Student: Which surface of Actinomyces adenosylmethionine decarboxylase does this nanobody cover?

Target: MRAGICSVTYGFHGAQHDRLNDPGLVHAALVEAAASAGLTAVASTHHAFEPQGLSAVVLLSESHIAAHTWPETGRAYVTLTSCKAMSRRAIEALGEQLAARLGASGVESRAVSLSEEGPR

Starting nanobody: QVQLVESGGGLVQAGGSLRLSCAASGFTIRLALLAWYRQAPGKEREWVAAIDSSGGSTKYADSVKGRFTISRDNAKNTVYLQMNSLKPEDTAVYYCYVVQQRPYWGQGTQVTVSA

The predicted pose of the binder on its target:
Amino acid sequence: MRAGICSVTYGFHGAQHDRLNDPGLVHAALVEAAASAGLTAVASTHHAFEPQGLSAVVLLSESHIAAHTWPETGRAYVTLTSCKAMSRRAIEALGEQLAARLGASGVESRAVSLSEEGPR
Amino acid sequence: QVQLVESGGGLVQAGGSLRLSCAASGFTIRLALLAWYRQAPGKEREWVAAIDSSGGSTKYADSVKGRFTISRDNAKNTVYLQMNSLKPEDTAVYYCYVVQQRPYWGQGTQVTVSA
Repeated sequence: MRAGICSVTYGFHGAQHDRLNDPGLVHAALVEAAASAGLTAVASTHHAFEPQGLSAVVLLSESHIAAHTWPETGRAYVTLTSCKAMSRRAIEALGEQLAARLGASGVESRAVSLSEEGPR
Repeated sequence: QVQLVESGGGLVQAGGSLRLSCAASGFTIRLALLAWYRQAPGKEREWVAAIDSSGGSTKYADSVKGRFTISRDNAKNTVYLQMNSLKPEDTAVYYCYVVQQRPYWGQGTQVTVSA
């Protein structure tokens, strides 16, 4: 039962302009994704860009999930850091869930895990 | 039993002002993202304004920038929308929206702006 960190970066393409520029929808997508990963949302913030786009961060009990959107190109990136191990299947399923919420036609992901090797 | 209750809607002439309020119960808004959405007859619901948990970061739809101001009062568990320089195009049902562990919606308040 060792503590560990898994960070996943998702890249989305072909996402819908109006969804990527909708702060409520983006924040809901992040909170729902965290809940699907068994994580609890605590607080949130965002920064709006001119003329469009946003950066959103949801602080979780022990980690975070964040999004950065470019409505003008239909791209978004989401990073999730989790204190829980995630299988490749769970990582992919979460990416598909996020893609559906953002209206993206495609998603790719890369994950990094740091665990198992206790400190000296 | 989260409840969001909007108030402050009504009929106003173009150029006028209204202040909408949304009182939350069943949870505290202190850590949540708060927003207002609106839905005009025959149209999809659209976002209007959003404010983060700290109150320091806001975002507005282009159609309302410079005219509308969102704010929050955590002590009163309430979010507000000050609407100035109202136009007939602002006529809609306005919904309070909260994202905490999941999204929650109010029942809506009608705003009607006459020419």

Tutor: A helix, including P23, G24, H27 and V31, and the neighboring strand around V42 to H46. Nanobody numbering here is sequential. All structures and binding changes come from computed predictions, not measurements. The best design so far serves as the reference.

Student: Would L31→G in CDR1 with S57→N in CDR2 hurt the binder's grip?

Tutor: No, the predicted grip improves, and this mutant becomes the reference. Glycine gives up most of leucine's packing against target V42 and A43. Asparagine keeps a hydrogen bond to target H46, packs against it and adds a bond to T45. Binder Q101 also reaches target A41, and binder P103 meets target E32. These gains may outweigh the lost packing.

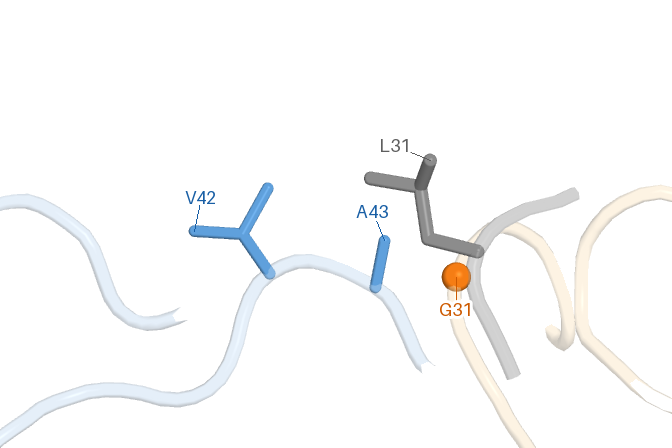
L31→G beside target V42 and A43, with the old side chain gray, the new orange and target residues blue. Each close-up shows one of several predicted models, with close polar atoms joined by dashes; the description keeps to bonds found in a majority of the models.

Student: I only have budget for improvements. Does S53→N, K59→T and V99→T qualify?

Tutor: It doesn't; predicted binding falls sharply, with no reliable pose. In the reference, S53 hydrogen-bonds to the backbone of target S44, K59 bonds to target N21, and V99 packs against target H27 and V31. Threonine may be too short at 59 or too polar at 99.

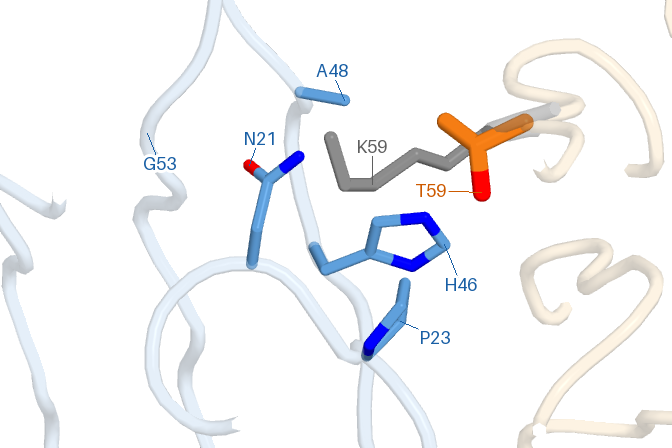
K59→T near target N21, P23 and A48.

Student: Would G31→S, Y97→G and Q101→N be a step backward?

Tutor: Yes, a large one in the prediction, leaving the pose uncertain. Binder G31 only grazes the target, but in CDR3, Y97 and Q101 bond to the backbone of target G24 and A41, respectively. Glycine removes the tyrosine side chain, and asparagine may fall short.

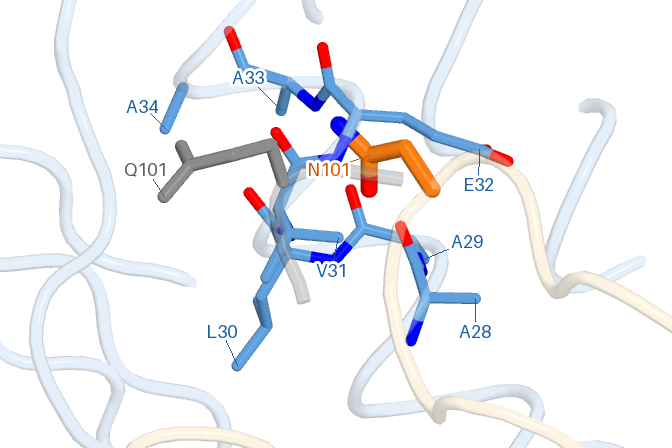
Q101→N overlaid on the reference pose, near target V31 and E32.

Student: Does D52→E, T58→V and P103→Y reduce binding?

Tutor: Yes, predicted binding drops steeply, and no dependable pose emerges. Binder D52 hydrogen-bonds to target T45, which longer glutamate might overshoot. Tyrosine could crowd target A28 and E32, where proline rests. Binder T58 makes little contact.

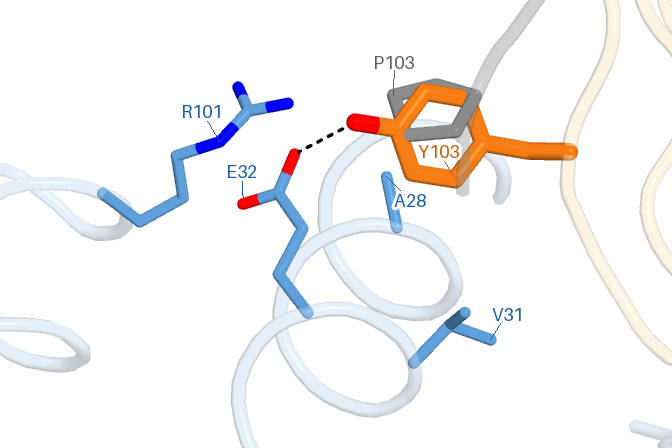
P103→Y near target A28, E32 and R101.

Student: Does S53→N with Y97→T improve or worsen binding?

Tutor: It is predicted to worsen it greatly, with no trustworthy placement. Asparagine may crowd serine's close fit against target A43 and S44, while threonine probably cannot span tyrosine's distance to target G24.

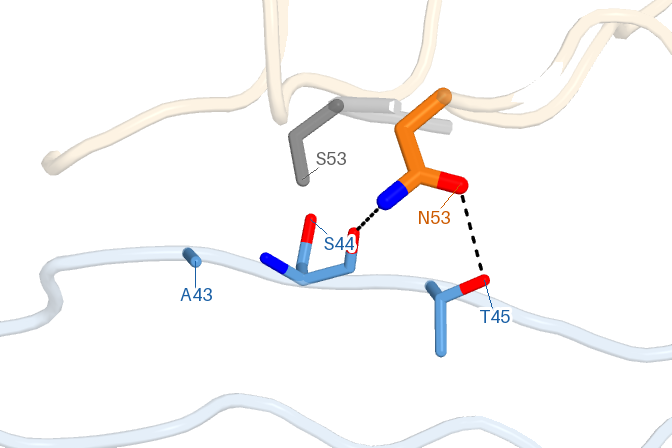
S53→N beside target A43, S44 and T45.

Student: Would L33→P with V99→P hurt the grip?

Tutor: Yes, the modelled grip is far weaker and the pose unresolved. Both original residues pack against target H27, and L33 has a backbone bond to target S44. Proline lacks a backbone NH and could distort either loop.

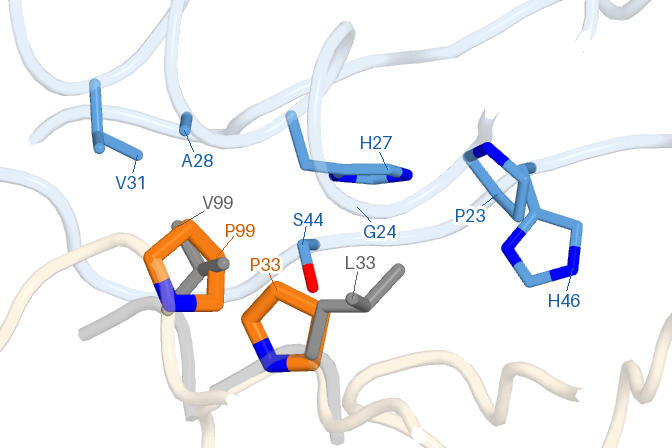
L33→P and V99→P overlaid on the reference pose, around target H27, V31 and S44.

Student: Does N57→F, K59→Y and Y97→D earn a place in my budget?

Tutor: No, expected binding plunges, without a convincing pose. Phenylalanine cannot make asparagine's side-chain hydrogen bonds along the target strand. Tyrosine adds bulk near target P23, and aspartate puts a charge where a ring covered target G24. Any could contribute.

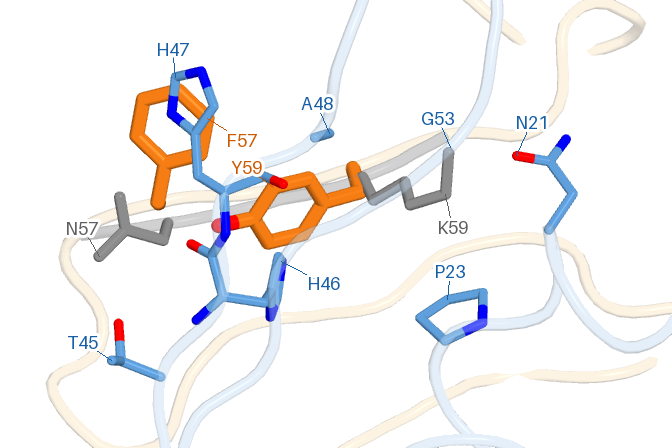
N57→F and K59→Y overlaid on the reference pose, near target P23, T45 and H46.

Student: Would L33→Y with S53→F set the binder back?

Tutor: Yes, far back by prediction, with no settled pose. Rings replace leucine against target H27 and serine against target A43 and S44. Crowding is plausible, though I can't say at which site.

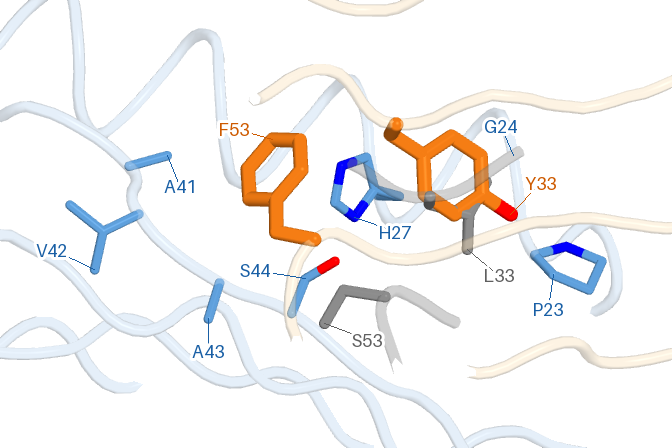
L33→Y and S53→F near target H27, A43 and S44.

Student: Does L33→P, A50→E and Y97→D reduce binding?

Tutor: Yes, computed binding falls heavily, and the pose is unclear. Besides revisiting proline and aspartate, this mutant puts a charge where binder A50 makes a small, nonpolar contact with target P23. Burying that charge could be costly.

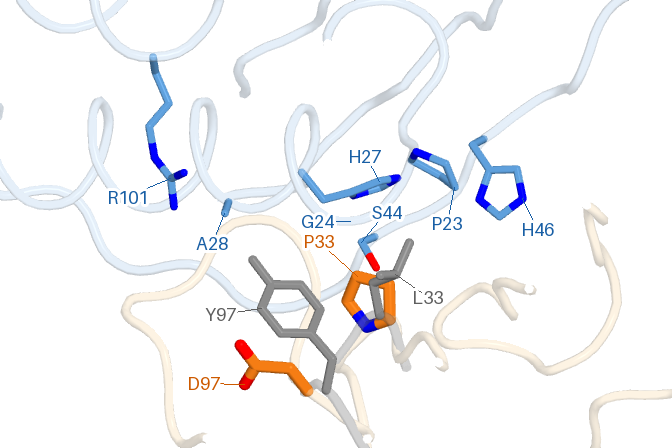
L33→P and Y97→D overlaid on the reference pose, near target G24, H27 and S44.

Student: Can you tell me whether K59→Y, V99→F and Q101→F improves or worsens binding?

Tutor: It worsens predicted binding markedly, and no credible pose remains. Phenylalanine may not fit valine's place against target H27 and V31, and cannot copy glutamine's side-chain bond to target A41. Tyrosine might also crowd target P23 and A48.

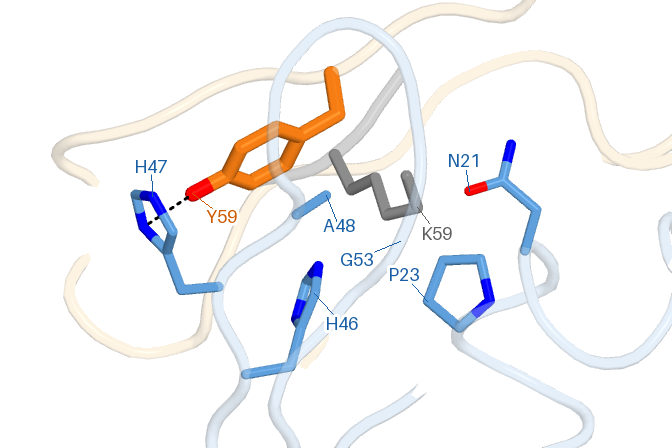
K59→Y near target N21, P23 and A48.

Student: Would A32→S, S53→R and P103→A weaken the grip?

Tutor: Yes, severely in the model, which finds no firm pose. Binder A32 only brushes target S44. Arginine is much larger than the serine tucked against that strand, and alanine may lose proline's packing on target A28 and E32.

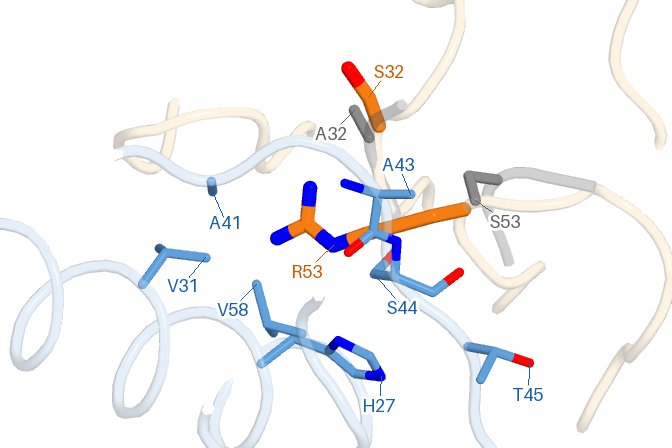
A32→S and S53→R overlaid on the reference pose, near target A43, S44 and T45.

Student: Paying only for improvements, should I include L33→F, R102→Q and P103→E?

Tutor: Yes, predicted binding goes up, making this the reference. Leucine packed against target H27; phenylalanine also reaches P23, G24 and H46, bridging helix and strand. Glutamate forms a salt bridge with target R101, despite the like charge of nearby target E32. Position 102 still just skims target V31. The gains apparently outweigh lost hydrogen bonds to target N21, L25 and S44.

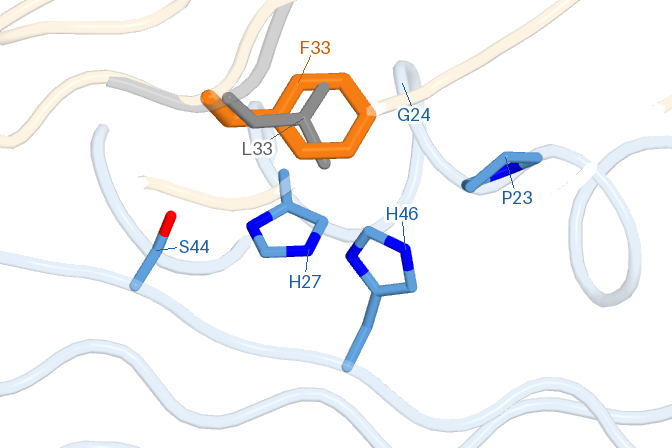
L33→F among target P23, G24, H27 and H46.

Student: Would N57→S with E103→P be a step backward?

Tutor: Yes, predicted binding worsens, so the reference stands. Serine bonds to the backbone of target H46 but loses T45, and proline trades the salt bridge with target R101 for packing on E32. At least one of these reversals apparently matters.

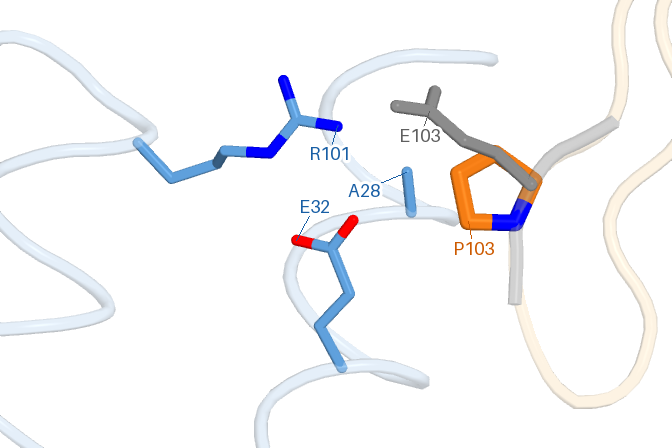
E103→P near target A28, E32 and R101.

Student: Does F33→I, I51→F and V99→E reduce binding?

Tutor: Yes, the predicted loss is large, with no reliable pose. Isoleucine probably covers less than the bridging ring, and glutamate brings charge to the nonpolar target A28 and V31. Binder I51 hardly touches the target.

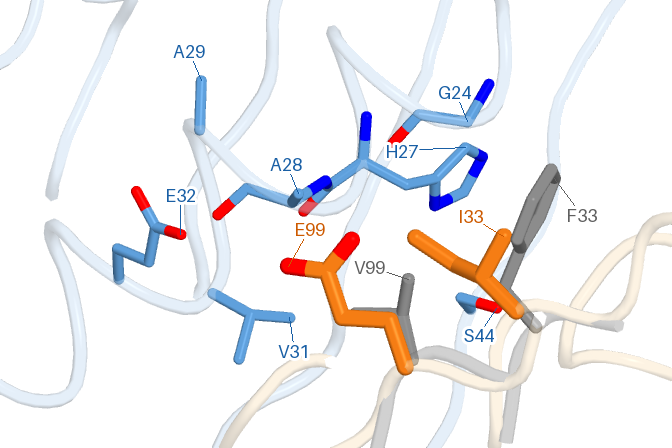
F33→I and V99→E overlaid on the reference pose, near target H27, A28 and V31.

Student: Is binding better or worse with S53→D, N57→D and Y97→F?

Tutor: Much worse, as predicted. D53 loses serine's bonds to target S44, and D57 bonds to target H47 instead of T45 and H46. F97 still packs on target G24 but has no hydroxyl to bond with it. Binder Y37 regains a bond to target L25, apparently too little compensation.

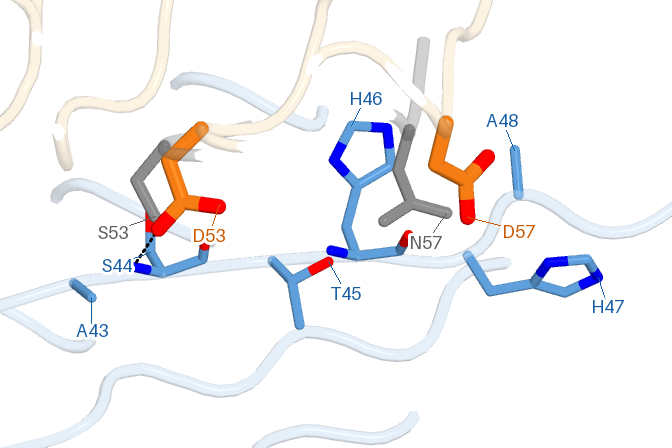
S53→D and N57→D along target A43 to A48.

Student: Would D52→V, Y97→H and V99→T hurt the grip?

Tutor: Yes, the expected grip weakens greatly, and the pose is doubtful. Valine cannot copy aspartate's bond to target T45, histidine may not reach target G24, and threonine adds polarity against target V31.

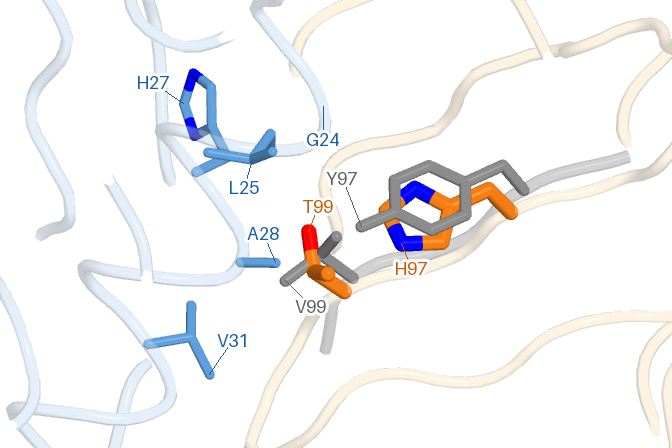
Y97→H and V99→T near target G24, A28 and V31.

Student: Does F33→W, D52→T and E103→D qualify for my budget?

Tutor: It doesn't; modelled binding falls steeply, without a dependable pose. Tryptophan may overfill the space between target P23 and H46, while threonine and aspartate may miss target T45 and R101, respectively.

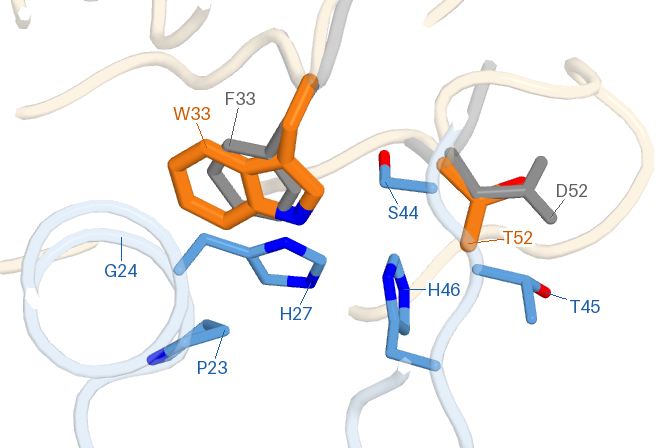
F33→W and D52→T overlaid on the reference pose, near target H27, T45 and H46.

Student: Would R30→S, L34→A and K59→A be a step backward?

Tutor: No, a predicted step forward, giving a new reference. Binder positions 30 and 34 make no lasting target contact before or after. Alanine loses lysine's packing on target P23 and A48, and binder E103 loses its packing on target A28. The contacts don't explain the gain.

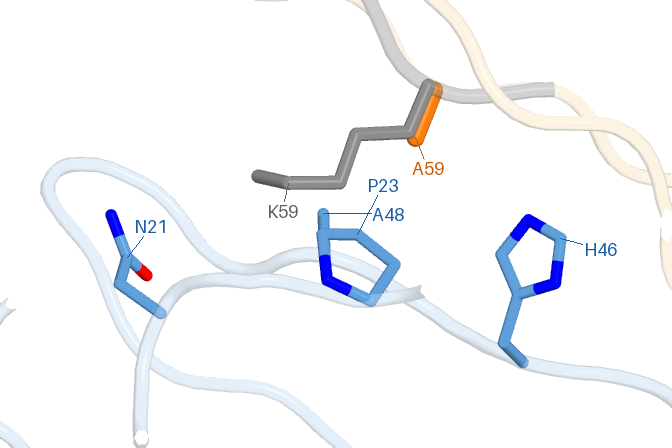
K59→A near target P23, H46 and A48.

Student: Which design comes out best?

Tutor: That one, carrying L31→G, S57→N, L33→F, R102→Q, P103→E, R30→S, L34→A and K59→A. Its modelled interface is confident, and its predicted binding far exceeds the start's.

Final nanobody: QVQLVESGGGLVQAGGSLRLSCAASGFTISGAFAAWYRQAPGKEREWVAAIDSSGGNTAYADSVKGRFTISRDNAKNTVYLQMNSLKPEDTAVYYCYVVQQQEYWGQGTQVTVSA

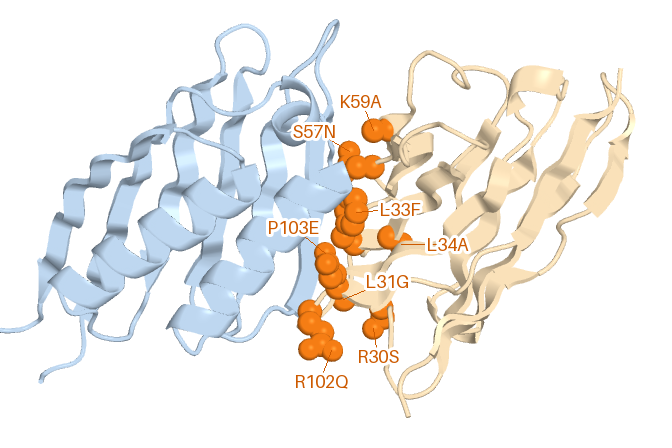
The final complex, with target pale blue, binder pale orange and changed side chains as orange spheres.

Student: So what does this target want?

Tutor: Replacements came in groups, so individual preferences are inferences. Against the helix, the predictions favor binder F33 bridging to the strand, Y97 bonding to target G24, and compact, nonpolar A50 and V99 on target P23 and V31. Along the strand, they favor small polar side chains: binder S53 for target S44, and D52 and N57 for T45.

Around the edges, binder Q101 bonds to target A41, and binder E103 pairs with target R101. Framework Y37, W47 and K65, never varied, meet target D22, P23 and E50, respectively. Binder positions 31 and 59 tolerate glycine and alanine.

The predictions disfavor mutants that enlarge binder S53, replace Y97, put proline at 33, or bring bulk or polarity to 99.